# Substitutions in a minibinder against a BFN domain-containing protein

The target is a BFN domain-containing protein from Thermoprotei.

Target sequence: MDDDLLLVREIYGQVIKKKVFYGNKSFSILDTRIKCILEDNRKFYLERASPEIVFFLRELNGKQTRDDRERFVDILMSIPGIIDSLSKYMRKIVIDNYDEKTGLYSASVEFCDGSIVIKRKMIPSHAIFLAKLAKKPVYVKKSLVDQQEEMYNLLVELESLNNDRDEYEEDEYI

Starting minibinder: MIEELMKMTKKELIEKLKEAIEIIKEQIEEYGADSKPVFEQIDYAYFLVLLFEGSPRAKQIAAIAIVNGKFNN

All structures and outcomes here are computed predictions, and none has been measured in an experiment.

## Helices 2 and 3 of the binder

The binder's Lys18, in helix 2, forms a salt bridge with the target's Glu150 and rests against Leu154. Does predicted binding survive intact with aspartate in place of Lys18?

No, it weakens, and the mutant has no reliable modelled position on the target. Aspartate probably turns the attraction to Glu150 into repulsion, and it is too short to cover Leu154 as lysine does.

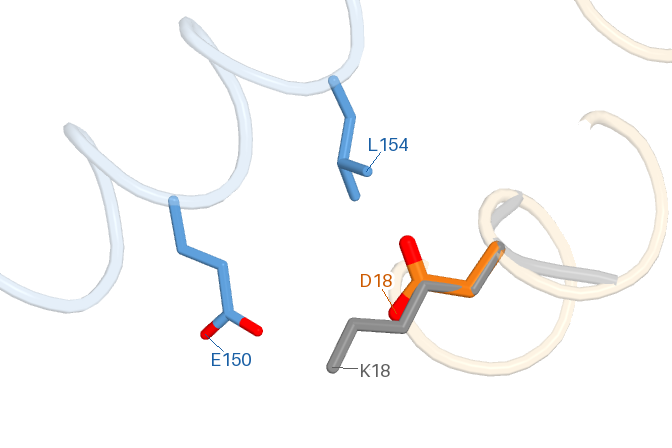
Aspartate (orange) in place of Lys18 (gray), with the mutant overlaid on the earlier pose and the target's Glu150 and Leu154 in blue. Here and below, any dashes link polar atoms that lie close in one sampled model; the discussion ignores those that don't recur across predictions.

Further along helix 2, Ile28 only grazes the target's Leu161. Would methionine in place of Ile28 be expected to mature affinity?

No, predicted affinity erodes, and the complex becomes uncertain. Such a slight contact does not explain the loss, though the branched isoleucine may help the binder's own helices fit together.

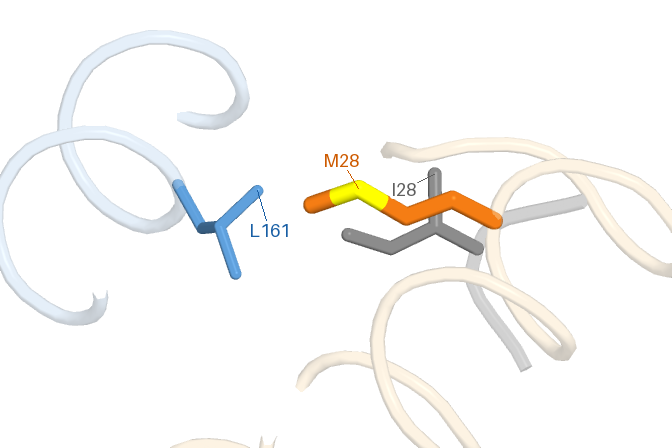
Methionine in place of Ile28, near the target's Leu161.

In helix 3, Ile42 sits against the target's Leu158 and Asn162. Does the mutant with serine in place of Ile42 show higher predicted affinity than the current lead?

No, it is diminished, and no dependable binding arrangement emerges. Small, polar serine would likely leave the greasy side chain of Leu158 poorly covered.

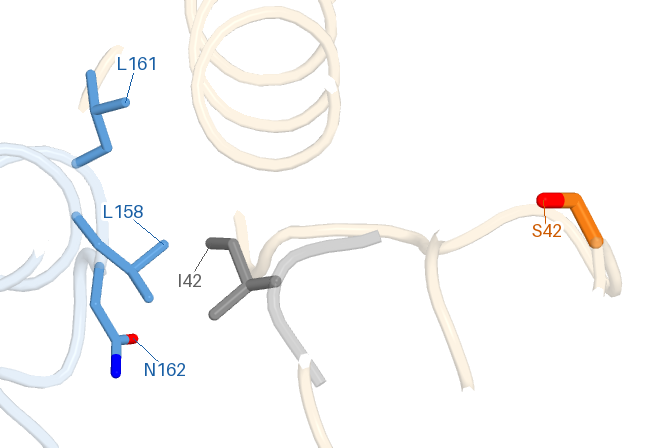
Serine in place of Ile42, overlaid on the earlier pose beside the target's Leu158, Leu161 and Asn162.

The next binder residue, Asp43, brushes the target's Phe21 and Gly23. With threonine in place of Asp43, is the design predicted to be a better binder, a worse one or equivalent?

A worse one, with its placement on the target in doubt. The faint original contacts offer little explanation. Threonine removes a charge and branches next to the backbone, which helices tolerate poorly, so either might contribute.

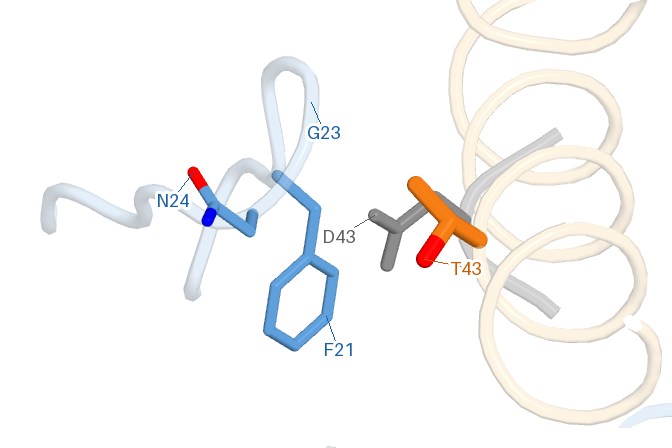
Threonine in place of Asp43, near the target's Phe21, Gly23 and Asn24.

Ile21, in helix 2, lies against Leu154 and Glu157 on a target helix. Is binding expected to hold up with phenylalanine in place of Ile21?

No, it is predicted to weaken, and the mutant finds no convincing docked position. Both residues are hydrophobic, so shape is the likelier problem: a rigid ring may not fit where the two helices meet.

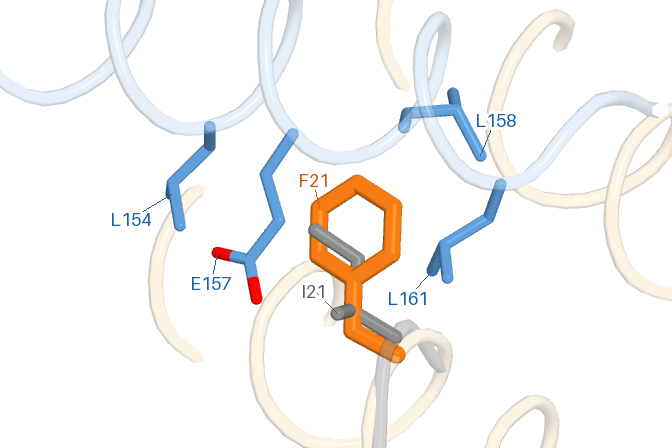
Phenylalanine in place of Ile21, overlaid on the earlier pose with the target's Leu154, Glu157, Leu158 and Leu161.

## The binder's tail, helix 3 and the start of helix 2

Lys70, in the loop at the binder's C terminus, makes only glancing contact with the target's Asn24. Would glutamate in place of Lys70 count as affinity-maturing in the predictions?

No, predicted affinity stays about flat, and the substitution is not kept. Glutamate just skims the target's Tyr22. A charge reversal with so little effect suggests that this position is mostly exposed to solvent.

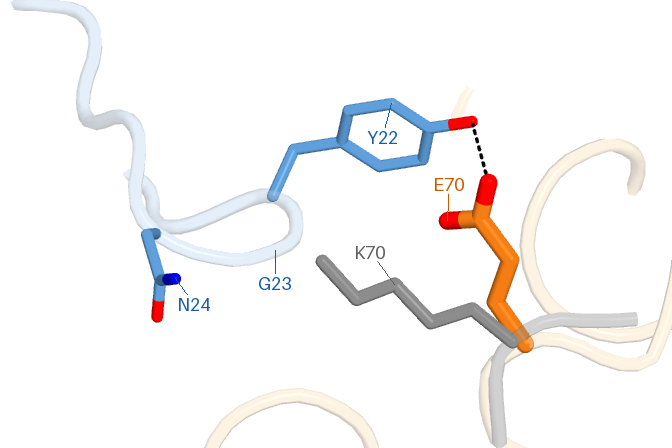
Glutamate in place of Lys70, near the target's Tyr22, Gly23 and Asn24.

Does threonine in place of Ile42, the helix 3 residue that meets the target's Leu158 and Asn162, enhance computed affinity over the current lead?

No, computed affinity falls, and the docking is again unreliable. Threonine keeps isoleucine's branching but is smaller and carries a hydroxyl. Together with serine, it suggests that this site needs nonpolar bulk and that branching alone is not enough.

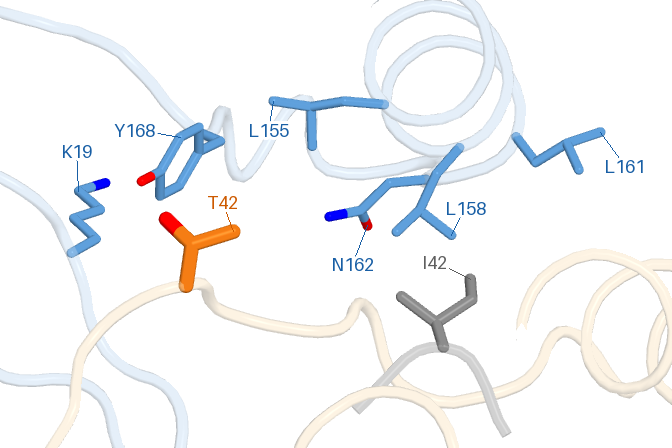
Threonine in place of Ile42, overlaid on the earlier pose among target residues including Leu155, Leu158, Leu161 and Asn162.

Lys10, early in helix 2, touches the target's Tyr98 and Gln147, hydrogen-bonds to Tyr105 and makes a backbone hydrogen bond to Glu100. Is glutamine in place of Lys10 predicted to make a better, worse or equivalent binder?

A far better one, and this mutant becomes the current lead. Gln10 gives up the bond to Tyr105 but hydrogen-bonds to Gln147 and leans on Glu100, while keeping the backbone bond and the contact with Tyr98. Elsewhere, the binder's Glu53 gains a hydrogen bond to the target's Tyr152, and its Ile64 settles on Tyr22. A neutral amide that can pair with Gln147 probably seats the whole binder better.

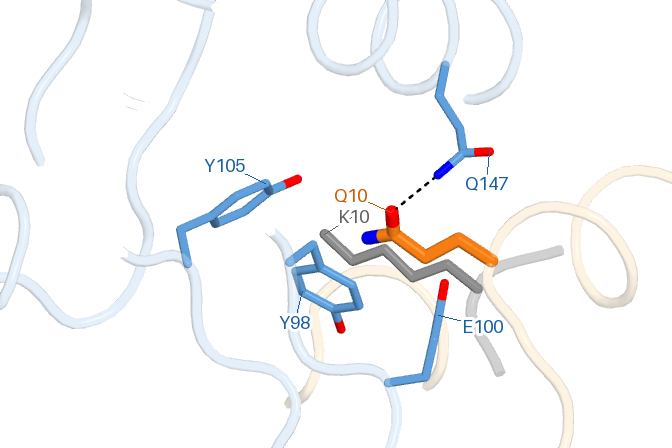
Glutamine in place of Lys10, with the target's Tyr98, Glu100, Tyr105 and Gln147.

## Along helix 2 and toward the end of helix 3

The binder's Gln27, in helix 2, has no consistent contact with the target. Does modelled binding come through intact with leucine in place of Gln27?

No, it weakens sharply, and the complex can no longer be predicted with confidence. Target contacts cannot account for this. An effect on the binder's own fold is possible but unproven.

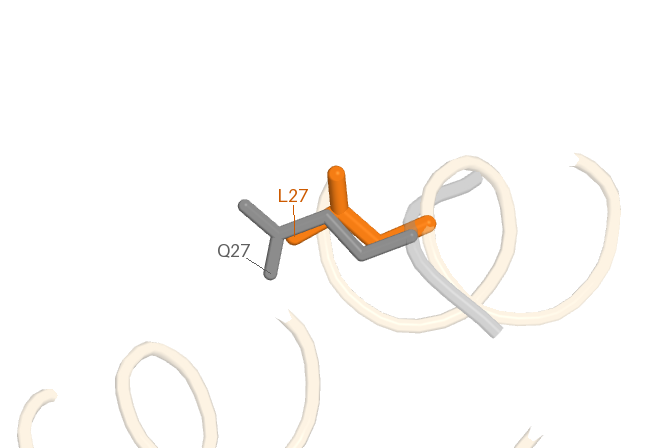
Leucine in place of Gln27, with no target residue close enough to be drawn.

Leu50, in helix 3, rests on Val20 in a target strand. Is serine in place of Leu50 an affinity-maturing change by prediction?

No, predicted affinity erodes severely. Ser50 has no lasting contact with the target, and the binder shifts position: its Ile14 leaves Met151, and its Phe52 leaves Gln147 and Gln148. Leucine seems to act as a hydrophobic brace that holds distant parts of the interface in register.

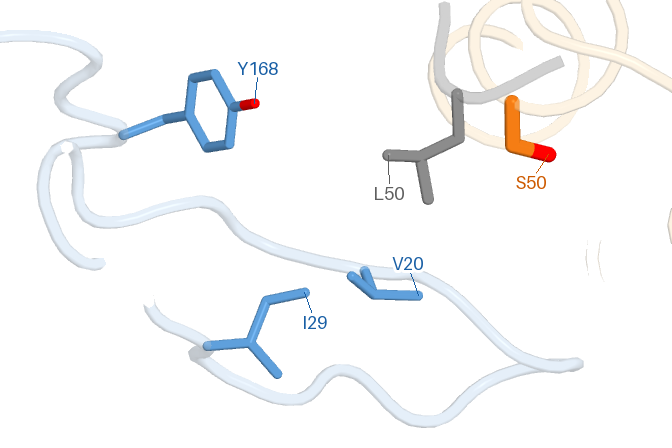
Serine in place of Leu50, with the target's Val20, Ile29 and Tyr168.

Gln10 touches the target's Tyr98, Glu100 and Gln147, with a backbone hydrogen bond to Glu100 and a further hydrogen bond to Gln147. Is asparagine in place of Gln10 expected to raise affinity above the current lead's?

No, expected affinity is greatly diminished, and no trustworthy binding position remains. Asparagine offers the same amide on a side chain one carbon shorter, so it may fail to reach Gln147. It is also less comfortable in a helix.

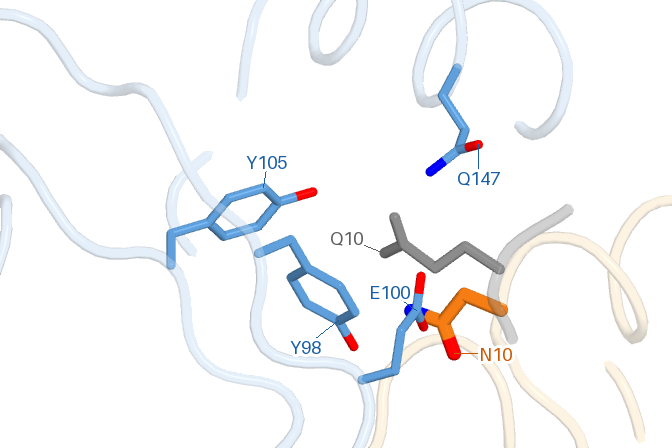
Asparagine in place of Gln10, overlaid on the earlier pose with the target's Tyr98, Glu100, Tyr105 and Gln147.

Glu53, at the end of helix 3, forms a salt bridge with the target's Lys18, a hydrogen bond to Tyr152 and a backbone hydrogen bond to Arg48. It also sits near the negatively charged Glu47. How does glutamine in place of Glu53 rate in the predictions: better, worse or equivalent?

It is predicted to bind better and becomes the current lead, carrying Gln10 with it. Gln53 keeps the hydrogen bonds and now nestles against Glu47. The binder's Phe52 gains contact with Tyr152, and its Glu22 is no longer close to the target's Glu157. Relief from repulsion apparently outweighs the lost salt bridge.

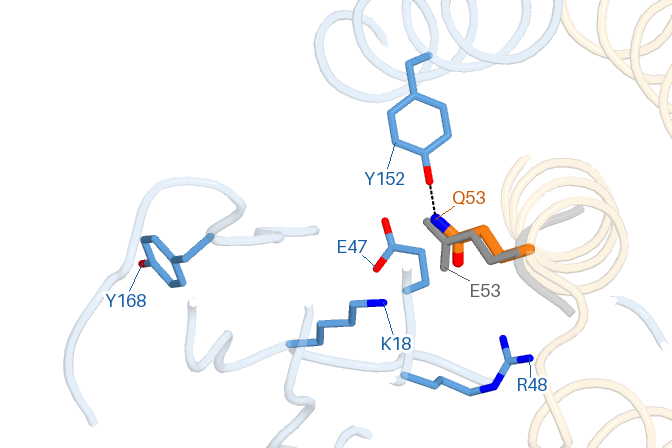
Glutamine in place of Glu53, with the target's Lys18, Glu47, Arg48, Tyr152 and Tyr168.

Ala45, in the middle of helix 3, presses its methyl group against the target's Leu158. Is binding predicted to survive glycine in place of Ala45?

No, it is predicted to weaken greatly. Gly45 hardly reaches Leu158, and the interface rearranges. The binder's Tyr46 gains contact with Glu159 and Tyr168, and Ser55 replaces Pro56 against Arg48. Meanwhile Asp43 loses a hydrogen bond to the backbone of the target's Gly23, and Phe52 leaves Gln147. Glycine likely both opens a gap and loosens the helix.

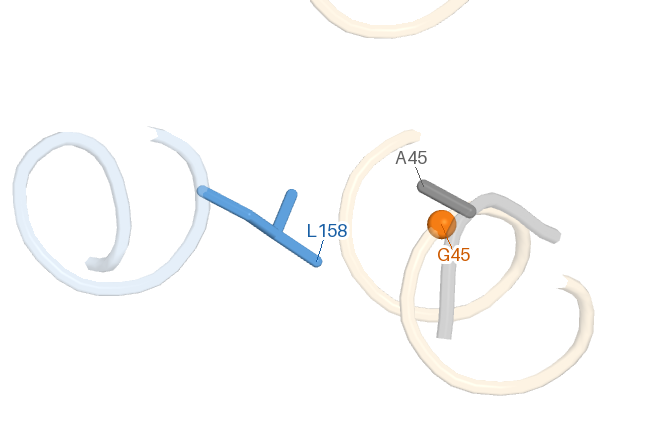
Glycine in place of Ala45, facing the target's Leu158.

Would leucine in place of Gln10, which touches the target's Tyr98 and hydrogen-bonds to Gln147 and, through the backbone, to Glu100, be expected to mature affinity?

No, predicted affinity drops steeply. Leu10 keeps the backbone bond, touches Tyr98 and Gln147 and reaches Met151, but its side chain cannot hydrogen-bond. The binder's Ile14 also loses Gln147, and Asp43 loses its bond to Gly23. Taken with lysine and asparagine, this suggests that the site wants a neutral polar tip at glutamine's length.

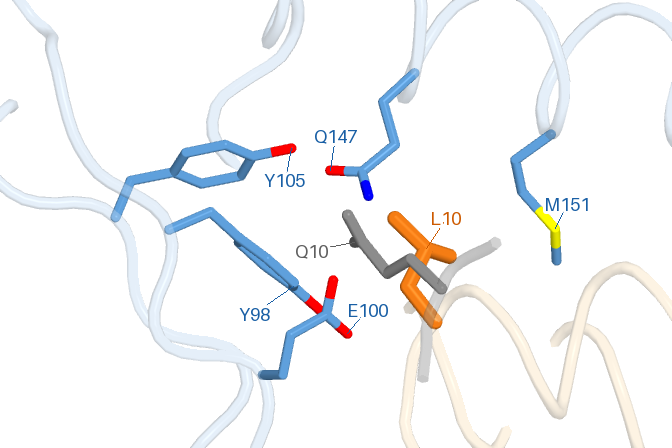
Leucine in place of Gln10, with the target's Tyr98, Glu100, Tyr105, Gln147 and Met151.

## Helix 4 and the target's strands

Arg57, in the binder's helix 4, only lightly meets the target's Phe27 and Ile29. Does the mutant with isoleucine in place of Arg57 show enhanced predicted affinity over the current lead?

Yes, it is enhanced, and the substitution is kept. Ile57 fits against the target's Val20 and Ile29, a nonpolar patch that probably suits a compact hydrocarbon better than a long, charged side chain. The gain comes even though Gln53 slips off Glu47 and the binder's Glu22 again approaches Glu157.

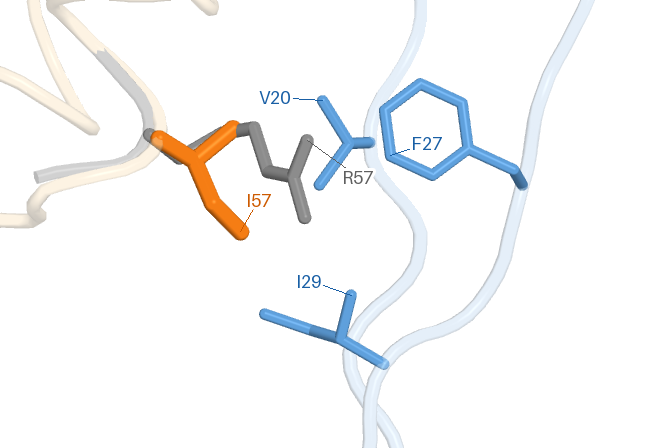
Isoleucine in place of Arg57, with the target's Val20, Phe27 and Ile29.

## The whole interface

The best design overall combines Gln10, Gln53 and Ile57. It is predicted to bind far better than the starting design, with a confidently modelled interface.

Final minibinder: MIEELMKMTQKELIEKLKEAIEIIKEQIEEYGADSKPVFEQIDYAYFLVLLFQGSPIAKQIAAIAIVNGKFNN

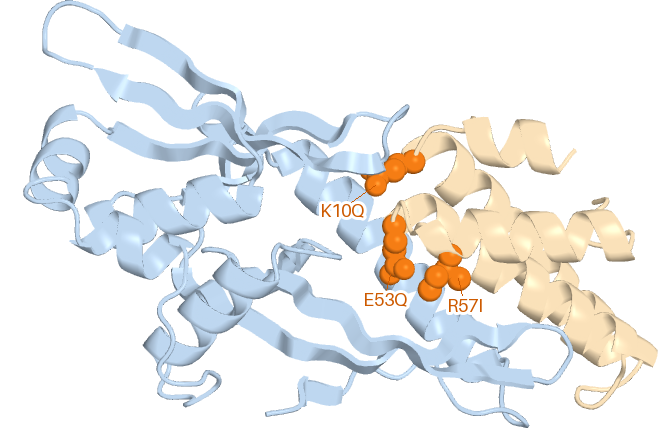
The final complex, with the target in pale blue, the binder in pale orange and the side chains that differ from the start as orange spheres.

What does this target want from a binder?

The predictions favor well-fitted nonpolar side chains along the target helix that carries Met151, Leu154, Leu155 and Leu158. The binder's Ile21, Ile42 and Ala45 each fare better than the replacements tried. Ile14, Leu17, Tyr46, Val49 and Phe52 also line this surface, though they were not varied. Toward the target's Val20 and Ile29, the predictions favor hydrophobic residues such as Leu50 and Ile57.

At the polar sites, they favor glutamine at binder position 10 to pair with Gln147, glutamine at 53 to bond with Tyr152 without repelling Glu47, and lysine at 18 opposite Glu150.

They disfavor acidic side chains beside the target's Glu150 or Glu47, small polar residues at binder positions 42 and 50, phenylalanine at 21, glycine at 45, and asparagine or leucine at 10. Little contact with the target does not make a position safe to change: Lys70 tolerates a charge reversal, but the substitutions tried at Gln27, Ile28 and Asp43 all lower predicted binding.